# Designing an antibody Fv against a DUF357 domain-containing protein

Target, a DUF357 domain-containing protein: MAELKAVRDLIRAKYGGMKVLDSTLVREFLERGFEQKLLELYEEFTRGVCSLGYLAEQLGITTWEAYELLEKKGLRTSNL

Starting binder, with VH and VL each numbered sequentially: VH: EVQLVESGGGLVQPGGSLRLSCAASEFTVTDYYMSWVRQAPGKGLEWVSVILRYGITLYADSVKGRFTISRDSSKNTLYLQMNSLRAEDTAVYYCARINEHNAFDYWGQGTLVTVSS VL: DIQMTQPPSPLFASVGDRVTITCRASQSVGDFLAWYQQKPGKAPKLLIYKASSLESGVPSRFSGSGSETEFTLTISSLQPDDFATYYCQQVKSEPPTFGQGTKVEIK

Computed backbone of the complex, before any changes:
């Protein structure tokens, strides 16, 4: 529940006006897919394989949104 | 309506310190990214610093290690502590709110900082 | 850092003219682009966000277009209140950078 809150909040902020997201099922798939992609990129980030900037670009968000998203999930925002 | 009111600007010698304040009304400062942006006389806009909703602070390279952004939620106020001031820090300093579309949607009227010997 | 370039100022125009102001990014910023209006002695005012979305309360004669690296602000019929300096800003990557501004002046 709390695990998906940060992603859910971001999805609502960025895509909340889209008609296709009126469906609860479609919205849930987007949220879970985004979460999975985030965690995959985060693993690469922690190994030093990608930068935070790259992670943000691959998710279609700003670098500041990436910082906040990781912070809200209790994940570190530096891989140095 | 949303309002941001900066204060604390003035004349200061190089190497000196100054603290700027930005009082916010009609919204809660911790619900938004809050930022400082400066404009040197006759020049364009330059981003200085941001504090994100969860408390992460980020800085332009030109001010890292010298400037500190902070906020006080009980006073609904944003701060910029400026240390080791240089002549090139002379500018009007604006505080601004950043919305969910990453746009700087409300700005204060600015406070002038002049760094001169 | 992503450089934002606006054509040289000033841009001379008359009331009623269609005015276009361009902004070029040194690398792609997607649609993470905002436009601001600033009058002398005043703070900037948000006009456009996400490259083409009109901010609430901004007159409909303002519009934005473009994506990635090339962006345009258009004023369909210039009004006396529109003589000002206009800045683009990319908000994709830190640091969020501004163009140097384009001043619209009376012809």
């Amino acid at each position: 529940m709390a695990e998906l809150k940060a992603v859910r909040d971001l999805i609502r902020a960025k895509y909340g006006g889209m008609k296709v997201l009126d469906s609860t099922l479609v919205r849930e798939f987007l949220e879970r897919g985004f979460e999975q992609k985030l965690l995959e990129l985060y693993e690469e980030f922690t190994r030093g394989v990608c930068s935070l900037g790259y992670l943000a670009e691959q998710l279609g968000i700003t670098t500041w949104e990436a910082y906040e998203l990781l912070e809200k999930k209790g994940l570190r925002t530096s891989n140095l | 309506e949303v309002q941001l009111v900066e204060s604390g600007g003035g004349l200061v010698q190089p190497g000196g310190s100054l603290r700027l304040s930005c009082a916010a009304s009609e919204f809660t400062v911790t619900d938004y990214y809050m930022s400082w942006v400066r404009q040197a006389p006759g020049k364009g806009l330059e981003w200085v610093s941001v504090i994100l909703r969860y408390g992460i602070t980020l800085y332009a390279d030109s001010v890292k290690g010298r400037f500190t952004i902070s906020r006080d939620s009980s006073k609904n106020t944003l701060y910029l502590q400026m240390n080791s001031l240089r002549a090139e820090d002379t500018a009007v300093y604006y505080c601004a709110r950043i919305n969910e579309h990453n746009a700087f949607d409300y700005w204060g009227q600015g406070t002038l900082v002049t760094v001169s010997s | 850092d992503i450089q934002m370039t606006q054509p040289p100022s000033p841009l001379f125009a008359s009331v009623g003219d269609r005015v276009t102001i361009t902004c070029r990014a040194s690398q792609s910023v997607g649609d993470f682009l905002a436009w601001y209006q600033q009058k002398p002695g005043k703070a900037p005012k948000l006009l456009i966000y996400k490259a083409s979305s009109l901010e609430s309360g901004v007159p409909s004669r303002f519009s934005g277009s473009g994506s990635e690296t090339e962006f345009t602000l258009t004023i369909s019929s210039l009004q006396p209140d529109d003589f000002a300096t206009y800045y683009c800003q990319q908000v994709k990557s830190e640091p969020p950078t501004f163009g140097q501004g384009t001043k619209v002046e009376i012809k």

Every structure and outcome here is a computational prediction, and none comes from an assay.

## CDR-L3 and CDR-H2 around target W64

Q: Design 1 makes two swaps in CDR-L3, VL K92Y and VL E94T. Do you think they push predicted affinity up or down?

A: Down, by a long way. In the starting design, VL K92 forms a backbone-to-backbone hydrogen bond with target T63, while VL E94 has a backbone hydrogen bond to T63 and a hydrogen bond to target W64. The variant has no reliable bound structure, so its contacts are unknown, and this pair alone cannot show which swap does the harm. The starting design remains the current lead.

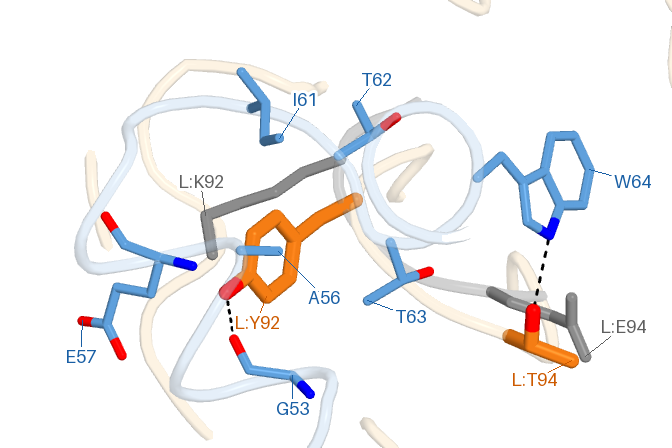
VL K92Y and VL E94T are shown with target G53, A56, E57, I61, T62, T63 and W64, with old side chains in gray, new ones in orange and target residues in blue. Throughout, dashed lines are the polar contacts of just the one model drawn; the text follows the consensus of the predictions, so the two can differ.

Q: Design 2 is VH V50I, in CDR-H2. What does it do to modelled binding?

A: It severely impairs modelled binding. VH V50 lies against target W64, as do VH W47, I98 and F104 and VL P96. Isoleucine keeps the hydrophobic, branched character and adds just one carbon, yet the binder can no longer be placed with confidence. The pocket around the tryptophan probably has little room to spare.

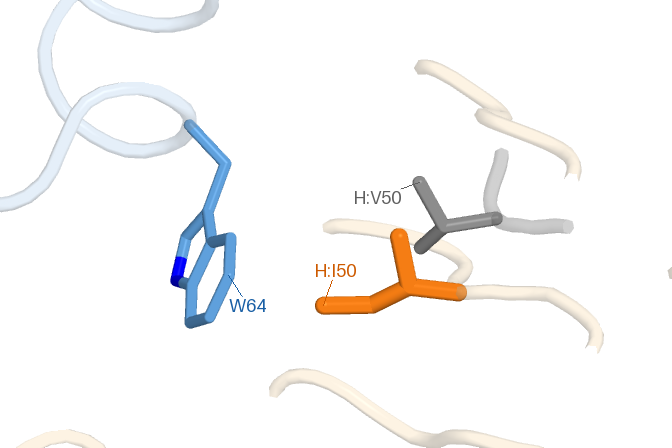
VH V50I is shown beside target W64.

Q: Would design 3, VH L52F in CDR-H2, be expected to tighten or loosen the grip on the target?

A: Loosen it greatly, the prediction says. VH L52 also rests on target W64. An aromatic ring might seem a good partner for tryptophan, but no dependable complex emerges with phenylalanine. A likely reading is that the site depends on the shape of leucine as well as its hydrophobicity.

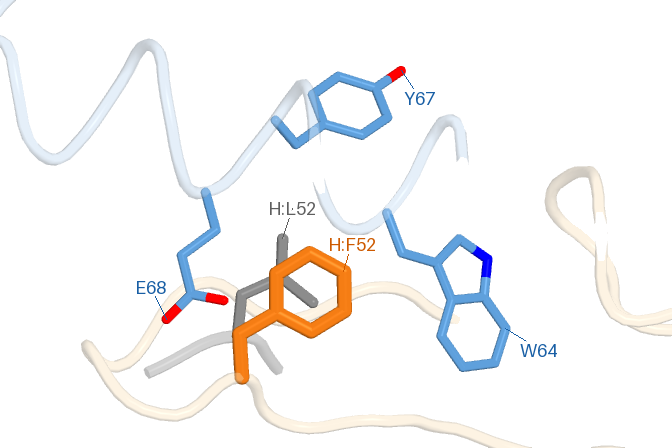
VH L52F is shown with target W64, Y67 and E68.

Q: Design 4 makes the same substitution further along CDR-H2. Is predicted binding lower or higher after VH L58F?

A: Neither; it is predicted to be essentially the same. Phenylalanine touches target W64 and Y67 just as leucine does, which suggests that this position has room for a ring. Elsewhere, VL F32 gains contact with target G60 and VL K92 forms a salt bridge with target E57, while VL E94 loses its hydrogen bond to W64. The swap is not kept.

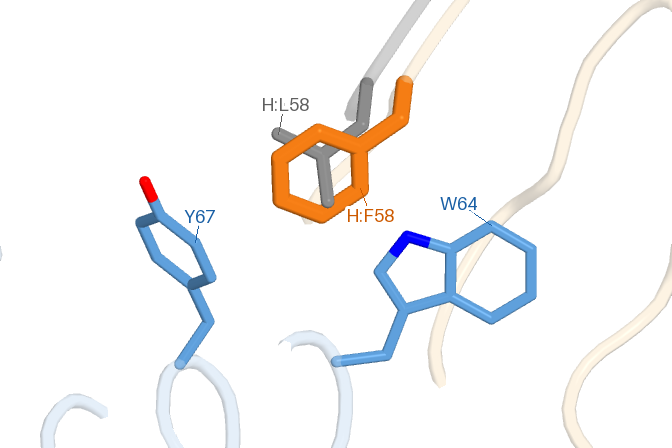
VH L58F is shown with target W64 and Y67.

Q: Design 5 combines VH V50N and VH Y54T in CDR-H2. Is it a weaker or stronger predicted partner for the target?

A: Much weaker, as computed. In the current lead, VH V50 meets target W64 and VH Y54 lies against target K72, but the variant gives no trustworthy structure to compare. Asparagine brings a polar amide into a hydrophobic pocket, and threonine removes a broad ring from beside the lysine. Either change could be costly.

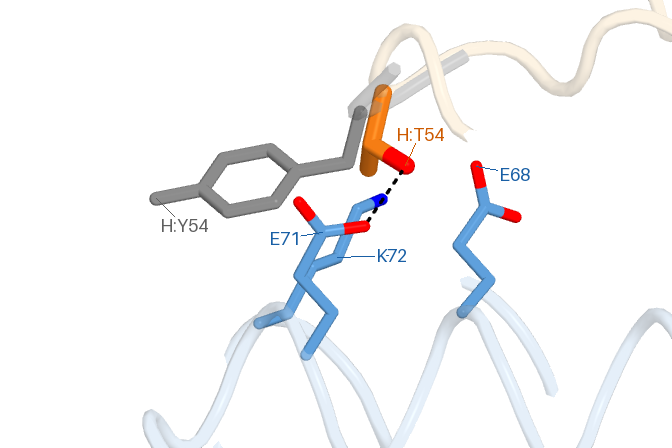
VH Y54T is shown with target E68, E71 and K72.

Q: Design 6 is VL K92T, in CDR-L3. In your view, does computed affinity go up or down?

A: Neither direction, the prediction suggests. Threonine preserves the backbone-to-backbone hydrogen bond with target T63 and adds another backbone hydrogen bond to that residue. VL F32 picks up target G60, and VL E94 loses its bond to target W64. A link between main chains does not require a lysine side chain, which may explain the tolerance. The current lead stays.

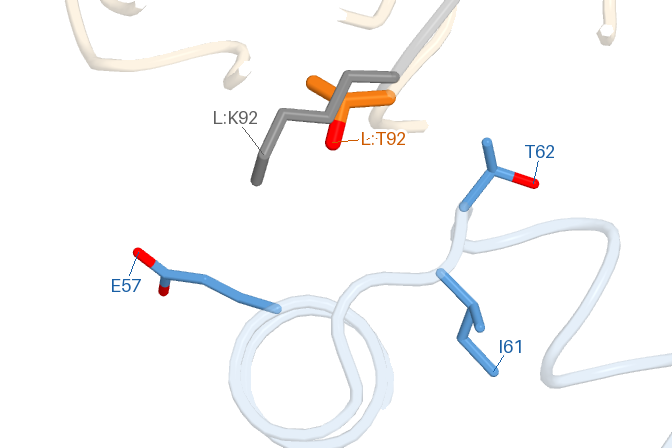
VL K92T is shown with target E57, I61 and T62.

## VH aromatics along the target helix

Q: Design 7 removes a hydroxyl from CDR-H2 with VH Y54F. What does that do to predicted binding?

A: It leaves predicted binding about unchanged. The ring still lies against target K72 and now also touches target E71, so the hydroxyl seems dispensable. VL F32 gains target G60, and VL K92 gains packing and a salt bridge with target E57. These extra contacts bring no clear benefit, and the swap is set aside.

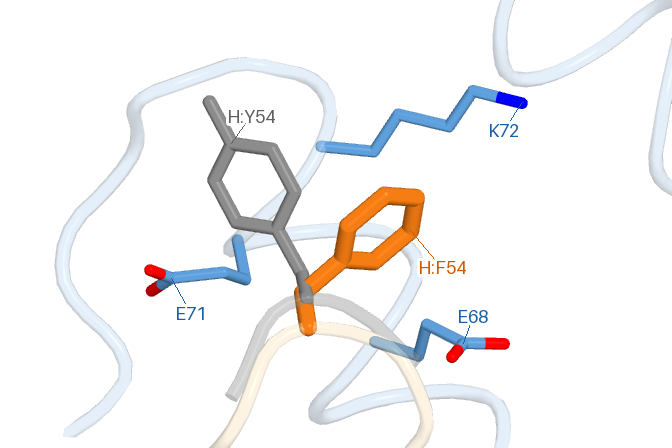
VH Y54F is shown with target E68, E71 and K72.

Q: Would design 8, VH Y33H in CDR-H1, tighten or loosen the modelled grip?

A: It loosens the modelled grip sharply. VH Y33 presses against target W64 and E68 and also forms a hydrogen bond with E68. With histidine, the binding arrangement is uncertain. Histidine can form hydrogen bonds too, but it is smaller and more polar, so it may be unable to cover the tryptophan and reach the glutamate at once.

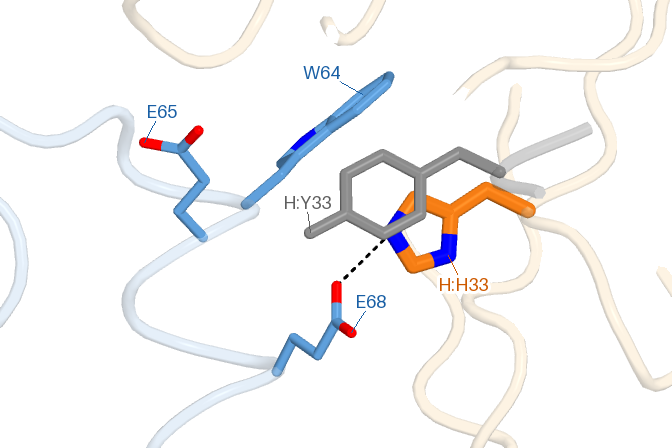
VH Y33H is shown with target W64, E65 and E68.

## The pocket for target W64 and the backbone at T63

Q: Design 9 pairs VH L52K in CDR-H2 with VL K92R in CDR-L3. Is computed binding lower or higher?

A: Computed binding is far lower. The original residues pack against target W64 and bond to the backbone of target T63, respectively, and the new ones cannot be located reliably. Lysine at VH 52 puts a charge into a hydrophobic contact, a plausible cost. Arginine at VL 92 keeps the positive charge but is bulkier, and its share of the loss is unknown.

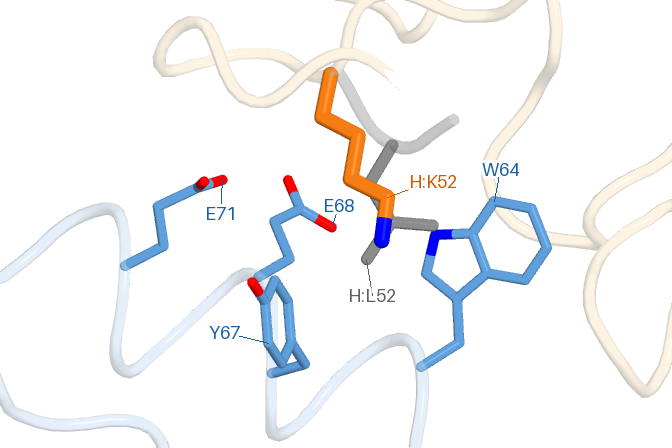
VH L52K is shown with target W64, Y67, E68 and E71.

Q: Is design 10, with VH L52E in CDR-H2 and VL E94Q in CDR-L3, expected to be a weaker or stronger partner?

A: It is expected to be far weaker. Glutamate replaces the leucine lying on target W64 and brings a negative charge near target E68, which could repel it. Glutamine removes the charge from VL 94, the position that bonds to target T63 and W64. No convincing complex forms in the model, and the effects of the two swaps cannot be separated.

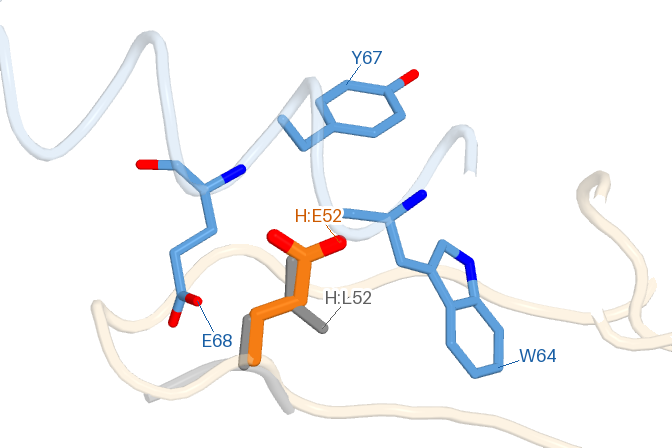
VH L52E is laid onto the earlier design's pose, with target W64, Y67 and E68.

Q: Design 11 is VL K92Y alone. Which way would you say it pushes predicted affinity?

A: Steeply down. Tyrosine is enough to leave the binder without a reliable placement, so it could account for design 1, although the effect of VL E94T remains unknown. Lysine and threonine both support the backbone bond to target T63. A large, rigid ring may keep the two main chains from meeting.

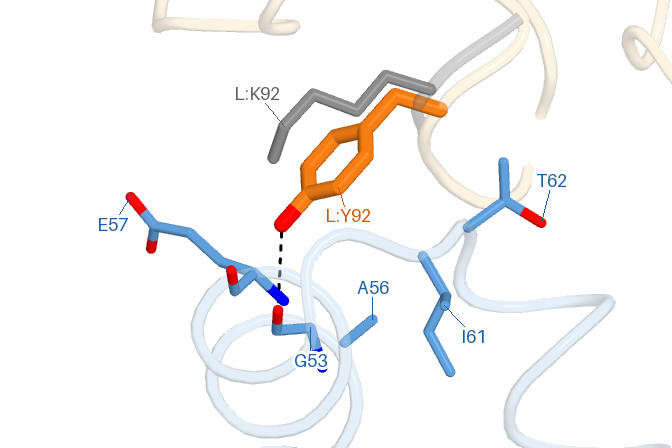
VL K92Y is shown with target G53, A56, E57, I61 and T62.

Q: Design 12 is VH V50L, in CDR-H2. How does it affect modelled binding?

A: It impairs modelled binding greatly. Valine's contact with target W64 gives way to a complex too uncertain to interpret. Leucine and isoleucine branch differently, but each is one carbon larger than valine and each fares badly, which points to size as the problem.

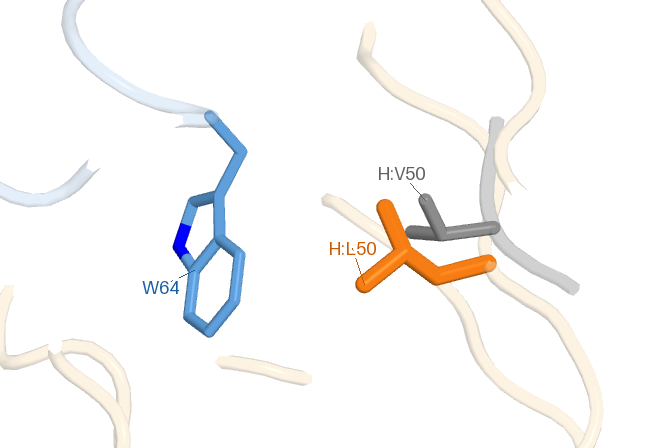
VH V50L is shown beside target W64.

## The middle of CDR-L3

Q: Would design 13, VL S93G, tighten or loosen the predicted grip on the target?

A: Tighten it, and this design becomes the current lead. Serine and glycine both only graze target T63, and the changes appear in their neighbours. VL K92 gains packing and a salt bridge with target E57, while VL E94 settles against T63 and loses its hydrogen bond to target W64.

Glycine permits backbone angles that other residues disfavor, so it may let the loop sit more comfortably. The salt bridge alone is an unlikely explanation, since it also appears in designs 4 and 7 without a gain.

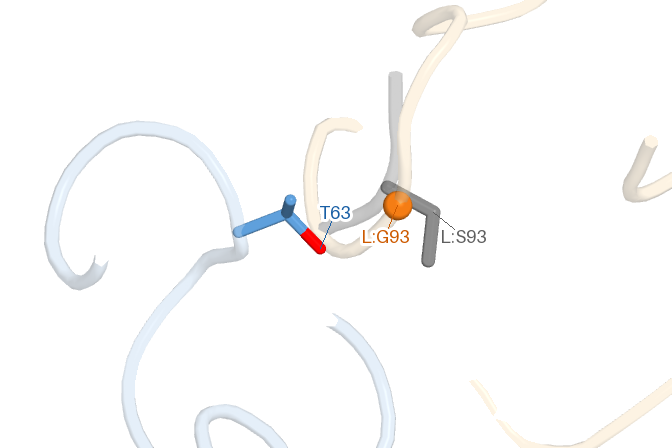
VL S93G is shown beside target T63.

Q: Design 14 adds VL P95S to the current lead, keeping VL S93G. Is predicted binding lower or higher?

A: Higher, and the current lead now carries both swaps. Neither proline nor serine has a lasting contact with the target, so the effect is probably indirect. Next door, VL E94 gives up its packing against target T63, gains a backbone hydrogen bond to target W64, and both touches and hydrogen bonds to target Y67. Removing the proline ring may free the loop to turn this glutamate toward the tyrosine.

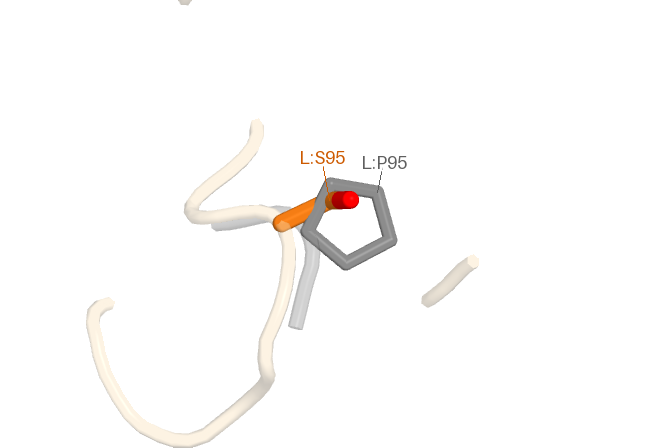
VL P95S is shown with no target residue close enough to be drawn.

## The loops facing target G60 to E71

Q: Design 15 adds VH Y33W in CDR-H1 and VH R53A in CDR-H2. Is this variant a weaker or stronger partner in the prediction?

A: Stronger, it appears, and both swaps join the current lead. VH W33 retains tyrosine's packing against target W64 and E68 and its hydrogen bond to E68, and it also reaches target E65. VH A53 loses arginine's packing and salt bridge with E68 but keeps the backbone hydrogen bond. Nearby, VH L52 now touches E68, VH Y54 makes a backbone hydrogen bond to it, and VH N102 gains a hydrogen bond to target T62.

Tryptophan offers a wider surface while still donating a hydrogen bond, and alanine may let E68 nestle against the CDR-H2 backbone. Neither swap is tested alone, so the gain belongs to the pair.

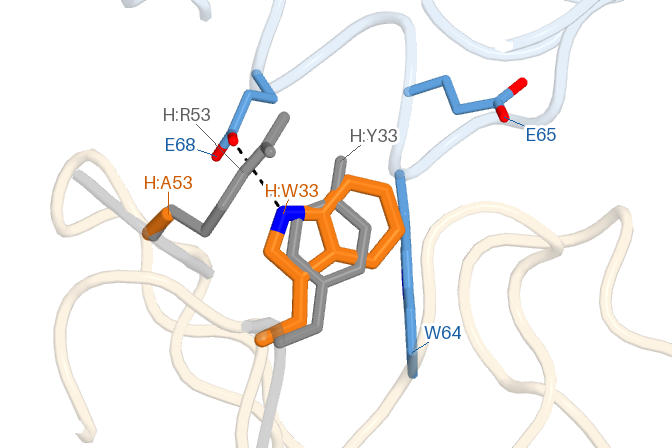
VH Y33W and VH R53A are shown with target W64, E65 and E68.

Q: Design 16 is VH L52V, in CDR-H2. Do you expect computed affinity to move up or down?

A: Down, and by a wide margin. In the current lead, VH L52 spans target W64 and E68, whereas the valine variant has no well-defined bound position. Valine may be too short to fill that space. Since the larger phenylalanine also fares poorly in design 3, a close fit to leucine seems to matter.

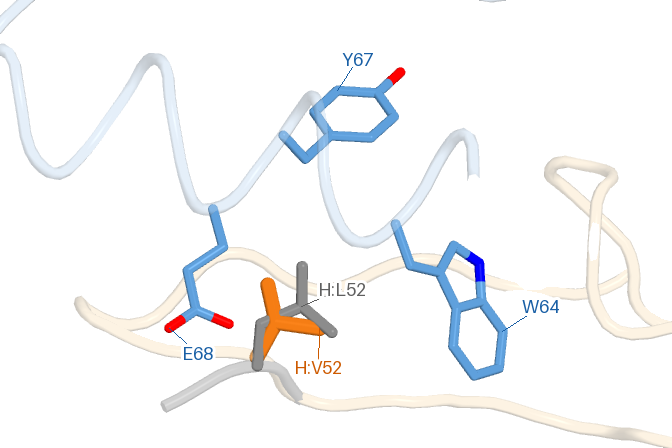
VH L52V is shown with target W64, Y67 and E68.

Q: Design 17 is VL P96F, in CDR-L3. What does it do to predicted binding?

A: It badly impairs predicted binding. Unlike the proline replaced at VL 95, VL P96 sits directly against target W64. Phenylalanine yields no credible complex. Its ring may crowd the tryptophan, or the loop may need proline's rigidity at this point.

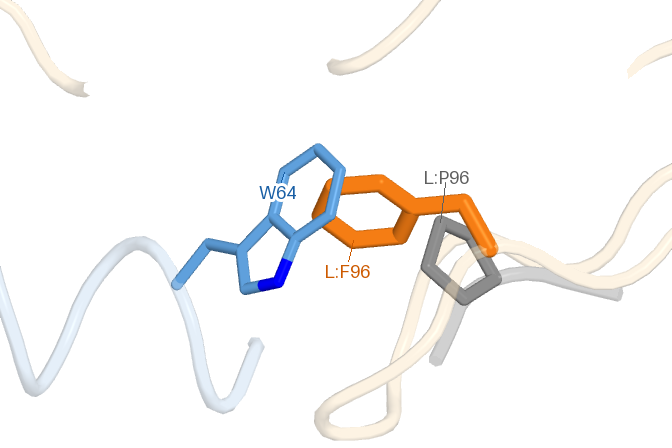
VL P96F is laid onto the earlier design's pose, beside target W64.

Q: Design 18 combines VH I56D in CDR-H2 with VL F32Y in CDR-L1. Would they tighten or loosen the modelled grip?

A: They loosen the modelled grip drastically. In the current lead, VH I56 lies against target Y67, E71 and T77, and VL F32 covers target G60, I61 and T62. The variant's contacts cannot be read with confidence. Aspartate removes hydrophobic surface and may repel E71, while tyrosine adds a hydroxyl that may not fit. Either or both could be responsible, and neither is kept.

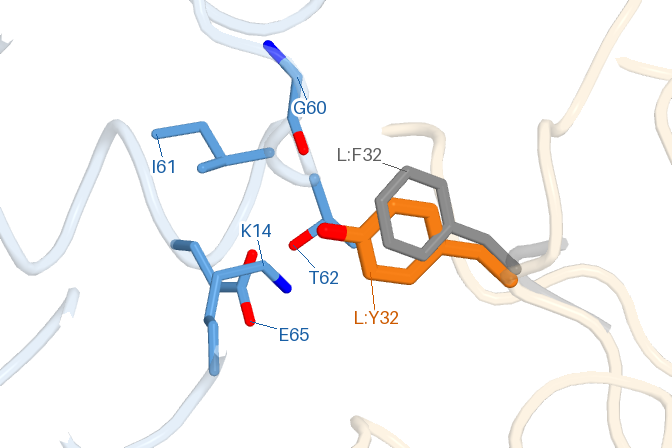
VL F32Y is laid onto the earlier design's pose, with target K14, G60, I61, T62 and E65.

## The whole interface

The best design is design 15, which carries VH Y33W, VH R53A, VL S93G and VL P95S. It is predicted to bind far better than the starting design, and its interface is modelled with confidence.

Final sequence: VH: EVQLVESGGGLVQPGGSLRLSCAASEFTVTDYWMSWVRQAPGKGLEWVSVILAYGITLYADSVKGRFTISRDSSKNTLYLQMNSLRAEDTAVYYCARINEHNAFDYWGQGTLVTVSS VL: DIQMTQPPSPLFASVGDRVTITCRASQSVGDFLAWYQQKPGKAPKLLIYKASSLESGVPSRFSGSGSETEFTLTISSLQPDDFATYYCQQVKGESPTFGQGTKVEIK

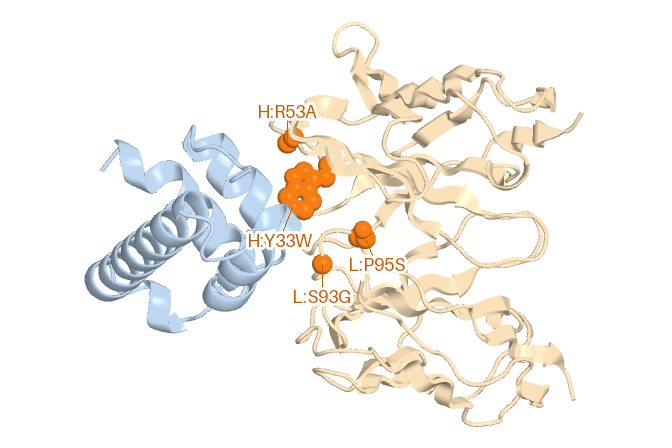
The final complex is shown with the target in pale blue, the binder in pale orange and the side chains that differ from the start as orange spheres.

The predictions favor a snug, largely hydrophobic pocket for target W64, formed by VH W33, W47, V50, L52, L58, I98 and F104 together with VL P96. They favor keeping valine at VH 50, leucine at VH 52 and proline at VL 96, while VH 58 accepts leucine or phenylalanine. VH W47, I98 and F104 are never varied, so their importance is inferred from contacts alone.

Around target E68, they favor a large aromatic hydrogen-bond donor at VH 33 and backbone bonds from VH 53 and 54. Tryptophan at VH 33 with alanine at VH 53 does best, even at the price of a salt bridge. Tyrosine or phenylalanine serves at VH 54. Hydrophobic VH I56 and VL F32 cover the flanking surfaces, and polar VH N102 bonds to target T62 and E65.

In CDR-L3, they favor glycine at VL 93 and serine at VL 95, probably for the loop shape these allow. VL 92 bonds to the backbone of target T63 as either lysine or threonine, and VL E94 reaches target W64 and Y67.

The predictions argue against enlarging VH 50 or VL 96, resizing VH 52, and placing histidine at VH 33 or tyrosine at VL 92. Polar or charged residues at VH 50, 52 and 56 also look unfavorable, although that evidence comes only from paired swaps.